# A nanobody against a Nocardiopsis pilus assembly protein

The target, a pilus assembly protein from Nocardiopsis (possibly one domain of it): MFVMLLGILQYGLWAHAHHRAQAVATEALAAARAFGGSAGEGRSRGHALAEDLGGTVLRDVRVRVERGDATTSTRVDGTAISLVPGWNPSVSTTLSGPTEHVDGAAR

The starting nanobody, numbered sequentially along its chain: QVQLQESGGGLVQPGGSLRLSCAASGSTFRISTMGWYRQAPGKQRELVAAITRGGRTDYADSVKGRFTISRDNAKNTVYLQMNSLKPEDTAVYYCTAIPSAYSIRYWGQGTQVTVSS

A model of the two together, with the target as the first chain:
Amino acid sequence: MFVMLLGILQYGLWAHAHHRAQAVATEALAAARAFGGSAGEGRSRGHALAEDLGGTVLRDVRVRVERGDATTSTRVDGTAISLVPGWNPSVSTTLSGPTEHVDGAAR
Amino acid sequence: QVQLQESGGGLVQPGGSLRLSCAASGSTFRISTMGWYRQAPGKQRELVAAITRGGRTDYADSVKGRFTISRDNAKNTVYLQMNSLKPEDTAVYYCTAIPSAYSIRYWGQGTQVTVSS
């Protein structure tokens, strides 16, 4: 009984952390792929969102961004809350999209 | 908004050091991220360093180990300690701030840093 309840709660915490990692990756990608964007801007926006969401659900956020000529990609890593002492459940997500070379604000 | 006031730029010899400061004023409620961009003549503006409200830092590869960013959350002030300066660090350095992930990025007027003999 208690082990099953603990497992359900632990999965829920991991899933919540994973959804936050996806949100961070989405924001980082949007900023990095935009016209005039950069890998640095993507990392900056990703970390800003991680700060806005708070550090309790998703900890130790790391944002990697690569802005290529055709494709921009992001990877977000972090740690979910663990109900098991000594265990650090990880989350990771990677998103990519086309690199913009035309000013979207002017359109 | 947010107004950003830079100070600390100037002319320095190669290998020298400078410390840039930037104070934010106006609507400065819990600024999420502050940092520095630079733009050399004929080049695109690039991120130099950024620091979150929680203290997480990010550096351009070209400045890692030489530059250190820090911030004072009570004063909404960011600092950039630039050591071992090289001529390629010559640029206009812009202070920046993002109050939240979805806000616009605010910019200072820029301060010239020139590294020359």
């Amino acid at each position: 009984m208690f082990v099953m309840l603990l497992g359900i709660l632990q999965y829920g915490l991991w899933a919540h952390a994973h959804h936050r990692a996806q949100a961070v990756a989405t924001e980082a990608l949007a900023a990095a792929r935009a016209f005039g964007g950069s890998a640095g801007e993507g990392r900056s926006r990703g970390h800003a969102l991680a700060e806005d969401l708070g550090g309790t659900v998703l900890r130790d956020v790391r944002v990697r961004v690569e802005r290529g000529d055709a494709t921009t990609s992001t990877r977000v890593d972090g740690t979910a809350i663990s109900l098991v002492p000594g265990w650090n459940p990880s989350v990771s997500t990677t998103l990519s999209g086309p690199t913009e070379h035309v000013d979207g604000a002017a359109r | 908004q947010v107004q950003l006031q830079e100070s600390g730029g100037g002319l320095v010899q190669p290998g020298g050091s400078l410390r840039l400061s930037c104070a934010a004023s106006g609507s400065t409620f819990r600024i999420s991220t502050m940092g520095w961009y630079r733009q050399a003549p004929g080049k695109q503006r690039e991120l130099v360093a950024a620091i979150t409200r929680g203290g997480r830092t990010d550096y351009a590869d070209s400045v890692k180990g030489r530059f250190t960013i820090s911030r004072d959350n009570a004063k909404n002030t960011v600092y950039l300690q630039m050591n071992s300066l090289k001529p390629e660090d010559t640029a206009v350095y812009y202070c920046t701030a993002i109050p939240s992930a979805y806000s616009i990025r605010y910019w200072g007027q820029g301060t010239q840093v020139t590294v020359s003999s």

None of these binders has been made or tested, so all structures and binding effects are predictions.

## The loops facing target Arg45 to Asp52

The first design makes A101F in the binder's CDR3, and predicted affinity is much lower. Ala101 packs against target Ala48 and Leu49, with its backbone hydrogen-bonded to Arg45 and Asp52. The variant cannot be placed reliably, perhaps because this pose leaves no room for a ring.

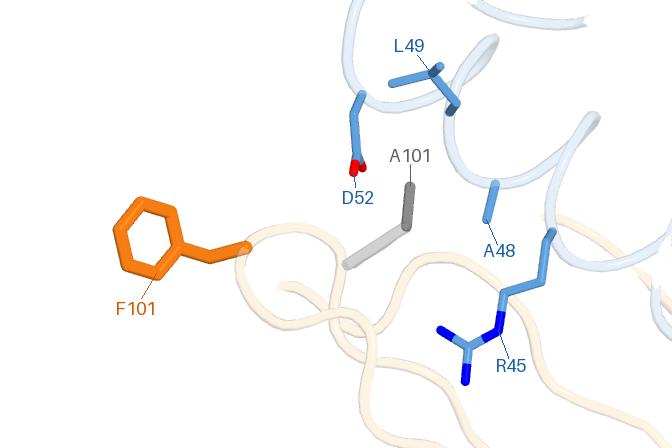
A101F on the earlier pose near target Arg45, Ala48, Leu49 and Asp52, with the old side chain gray, the new one orange and target residues blue. Only one of the repeated predictions is pictured each time, with dashes for its possible hydrogen bonds; the text goes by what most predictions agree on, which may be fewer bonds.

Combining T52Q, S100N, A101Y and I104E is expected to hurt badly. The design enlarges Ala101 and replaces Thr52 of CDR2, which hydrogen-bonds to target Glu51; binder Ser100 and Ile104 only graze the target. No dependable pose emerges, and no single substitution can be blamed.

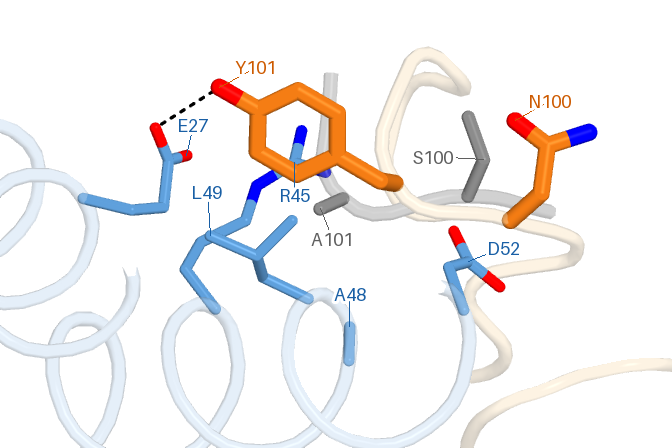
A101Y and S100N near target Arg45, Ala48, Leu49 and Asp52.

With R53W, G54I, Y102R and R105A, the modelled interaction gets much weaker. In the starting binder, Gly54's backbone bonds to target Glu51, Tyr102 rests on Glu27 and Leu49, and Arg105 forms a salt bridge with Glu41. Disturbing any of these could explain why the variant's placement is uncertain.

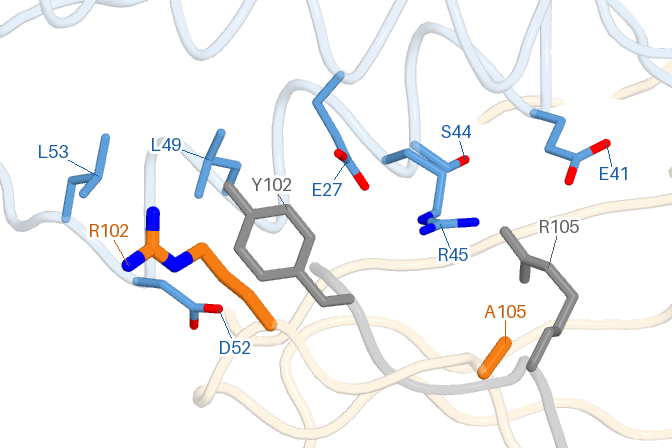
Y102R and R105A near target Glu27, Glu41, Arg45 and Leu49.

A design carrying T28S, G54S, R56S and A101V is inferior by the score. Binder Thr28 has no steady contact, but Arg56 lies against target His47 and bonds to Val61's backbone, a reach serine lacks. With no trustworthy pose, the cause stays open.

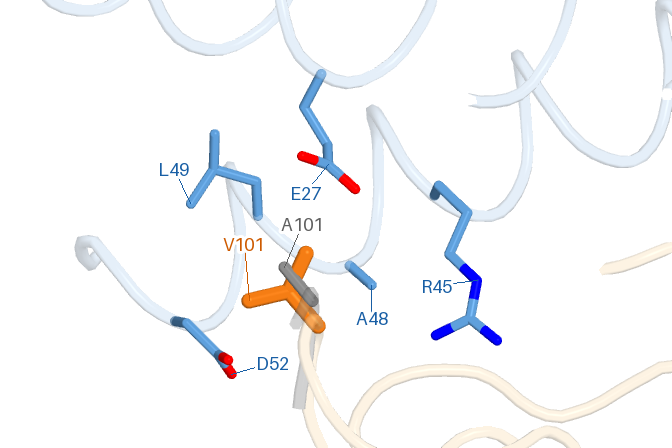
A101V near target Arg45, Ala48, Leu49 and Asp52.

S32T, in CDR1, gives higher predicted affinity and becomes the running best. Ser32 hydrogen-bonds to the backbone of target Ala48, whereas Thr32 bonds to Asp52 and packs against Ala48, Glu51 and Asp52. Threonine keeps a hydroxyl and adds a methyl, which probably fits it more snugly against the helix.

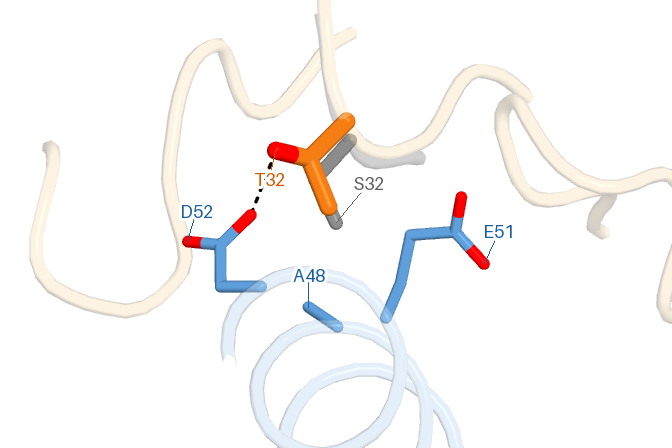
S32T near target Ala48, Glu51 and Asp52.

Adding T52N, R53Y, R56V and S100P makes the modelled interaction far weaker. Binder Thr52 and Arg53 contact target Glu51, and Thr52 and Arg56 contact His47, so much of CDR2's footing changes at once. Proline may also constrain CDR3, but the pose is too uncertain to tell.

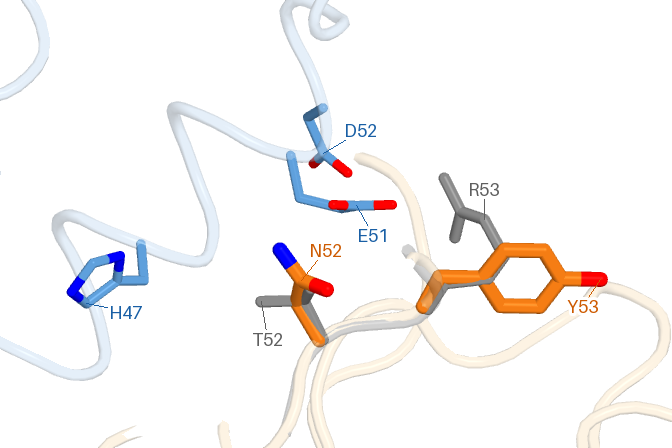
T52N and R53Y on the earlier pose near target His47, Glu51 and Asp52.

I98L, in CDR3, is expected to help and is carried forward. Both isomers pack against target Arg45, whose long carbon stem suits a hydrophobic neighbour, while binder Arg53 loses its packing on Glu51. Leucine's shape may fit better, though the contacts do not explain the gain.

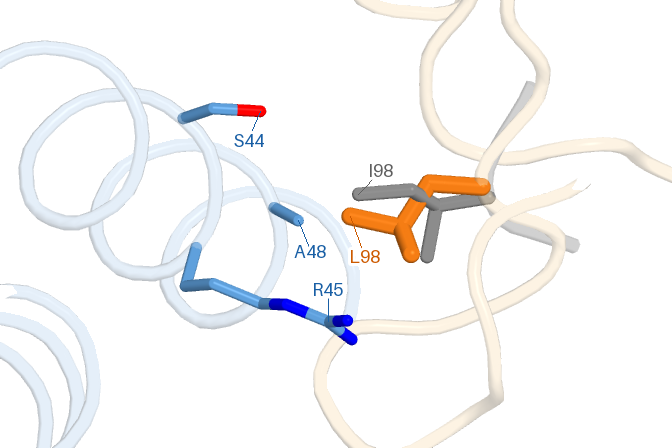
I98L near target Ser44, Arg45 and Ala48.

The design with T33L, R56Y, A101L and Y102S is superior by the score and becomes the running best. The pose shifts. Leu33 packs on target Ser44, Arg45 and Ala48, where threonine made little contact, and Tyr56 covers Arg43, Ser44 and His47, where arginine lay on His47 and Val61. Leu101 leaves Arg45, Ala48 and Leu49 but keeps its backbone bond to Asp52 and packs there, while Ser102 gives up tyrosine's contacts with Glu27 and Leu49.

Elsewhere, binder Ser100 gains a hydrogen bond to target Asp52, while Ser103 and Arg105 lose theirs to Arg45 and Ser44. Broader packing along the helix may outweigh the losses, though the credit belongs to the set. Position 101 evidently can hold a larger residue in this setting.

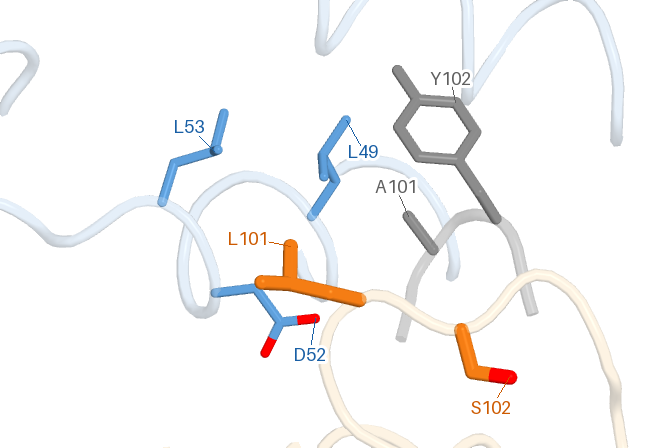
A101L and Y102S near target Leu49, Asp52 and Leu53, with the old binder laid onto the new pose.

## Target Arg43, Ser44 and His47, and the neighbouring CDR3 contacts

Predicted affinity is much lower with Y56L. Leucine keeps target His47 but loses Arg43 and Ser44, and binder Thr52 comes off Ala48. A new backbone bond from binder Arg53 to Glu51 does not compensate. Hydrophobicity alone seems insufficient here.

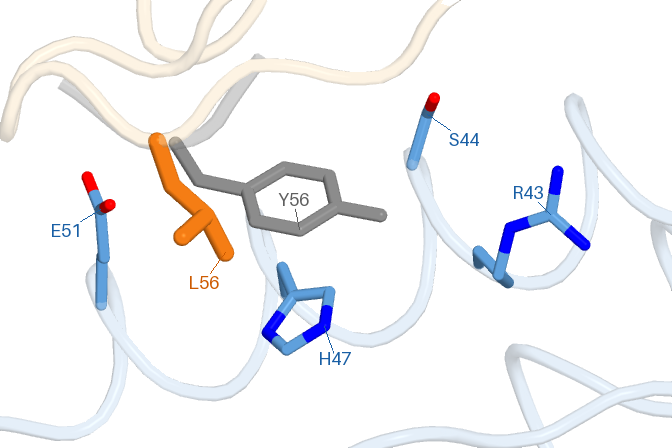
Y56L near target Arg43, Ser44, His47 and Glu51.

Y56S is also expected to hurt greatly. Serine only brushes target Glu51, abandoning the patch that tyrosine covers. A hydroxyl without the ring beneath it apparently does little.

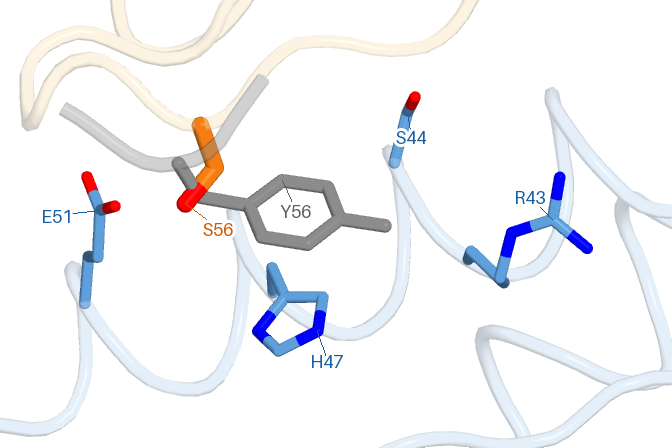
Y56S near target Arg43, Ser44, His47 and Glu51.

L101I leaves the modelled interaction about the same, so Leu101 stays. Isoleucine trades target Asp52 for packing on Glu27, Ala48 and Leu49 and a backbone bond to Arg45. Meanwhile, binder Leu33 loses Ala48, Leu98 loses Arg45, and Ser100 loses its bond to Asp52. The gains and losses plausibly cancel.

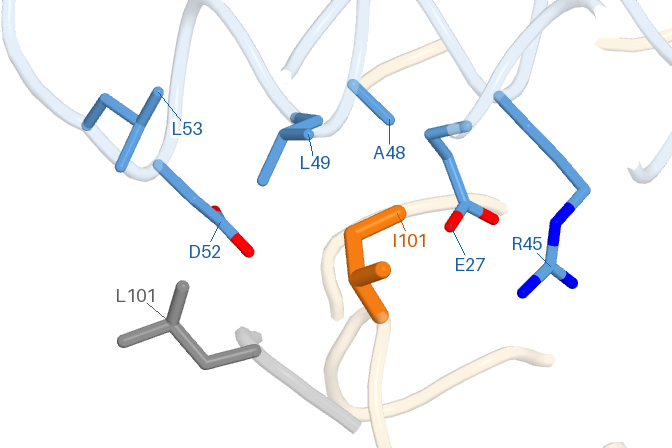
L101I near target Glu27, Arg45, Ala48, Leu49 and Asp52.

Together, Y56F, D58L, L98G and R105T are far inferior by the score. Leucine cannot reproduce binder Asp58's salt bridge with target Arg43, and glycine removes the side chain that packs on Arg45. No reliable pose is found, and this mixture cannot show whether phenylalanine alone would serve at 56.

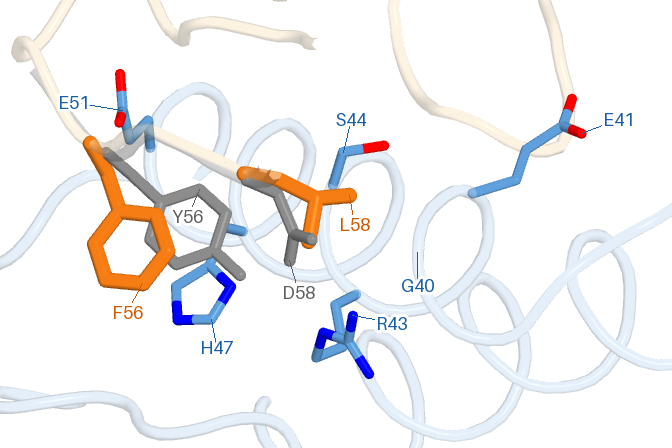
Y56F and D58L on the earlier pose near target Arg43, Ser44 and His47.

Y56N gives lower predicted affinity. Like leucine, asparagine retains only target His47, again suggesting that the ring's breadth matters. The contacts do not explain why it costs less than leucine.

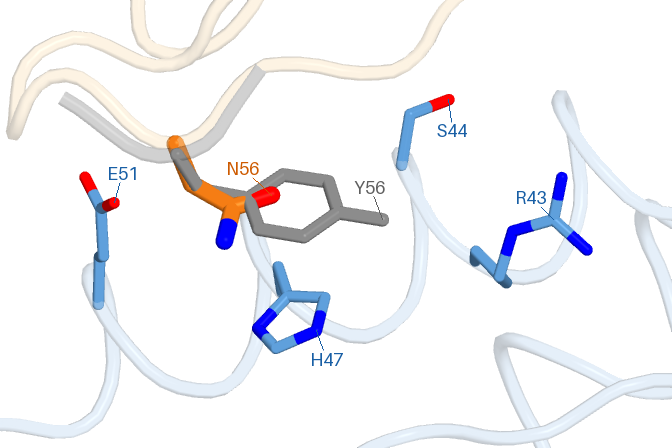
Y56N near target Arg43, Ser44, His47 and Glu51.

## Along the helix from target Ser44 to Asp52

The modelled interaction gets weaker with T52A. Thr52 packs on target His47, Ala48 and Glu51 and hydrogen-bonds to Glu51, which alanine scarcely reaches. Binder Thr32 picks up Glu51, but Leu33 loses Arg45. Threonine's hydroxyl and bulk probably both contribute.

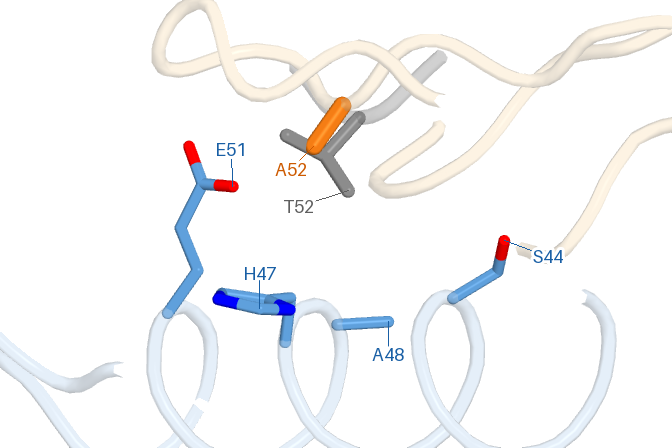
T52A near target His47, Ala48 and Glu51.

R105Y leaves predicted affinity essentially unchanged and is not kept. In the running best, binder Arg105 no longer has its salt bridge to target Glu41 and sits near the like-charged Arg45. Tyrosine replaces that potential repulsion with packing, but binder Leu33 loses Arg45, perhaps offsetting the benefit.

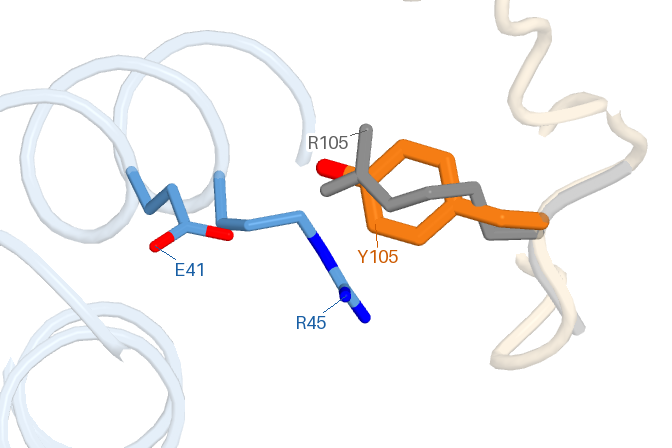
R105Y near target Glu41 and Arg45.

Restoring starting residues with T32S, L33T, L98I and L101A is expected to hurt. Ser32 and Ala101 make only faint contact and lose their bonds to target Asp52, as does binder Ser100. Thr33 hydrogen-bonds to Arg45 in place of leucine's wider packing, while Ile98 still packs there. The result supports the replaced residues as a group without ranking them.

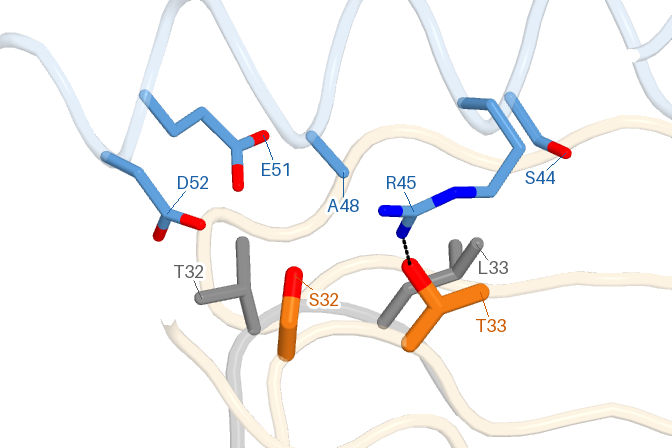
L33T and T32S near target Ser44, Arg45, Ala48 and Asp52.

## The interface as a whole

The best design carries S32T, T33L, R56Y, I98L, A101L and Y102S. Its predicted affinity is far higher than the starting nanobody's, and its interface is modelled with confidence.

Its sequence: QVQLQESGGGLVQPGGSLRLSCAASGSTFRITLMGWYRQAPGKQRELVAAITRGGYTDYADSVKGRFTISRDNAKNTVYLQMNSLKPEDTAVYYCTALPSLSSIRYWGQGTQVTVSS

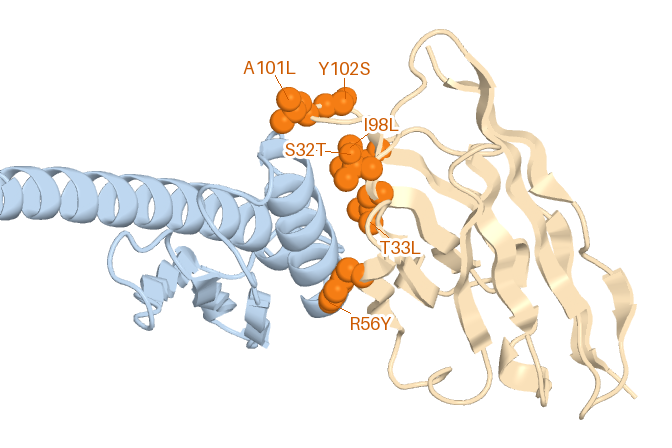
The final complex, with the target pale blue, the binder pale orange and side chains that differ from the start as orange spheres.

The predictions favor a binder that covers the target helix from Gly40 to Asp52. At binder position 56 they favor tyrosine, whose broad ring spans target Arg43, Ser44 and His47. At 32 and 52 they favor threonine, which combines close packing with a hydrogen bond to Asp52 or Glu51, respectively. Leucine suits 98, against Arg45, and is supported at 33 as part of a group. Position 101 accepts leucine or isoleucine in the final setting.

The model also retains binder Asp58's salt bridge to target Arg43, Gly54's backbone bond to Glu51, and framework Tyr37 and Leu47 against Glu41, though none was changed alone. The predictions argue against leucine, serine or asparagine at 56, alanine at 52, and phenylalanine at 101 in the starting pose. They also caution against adding a contact that displaces another, since such trades at 101 and 105 bring no clear predicted gain.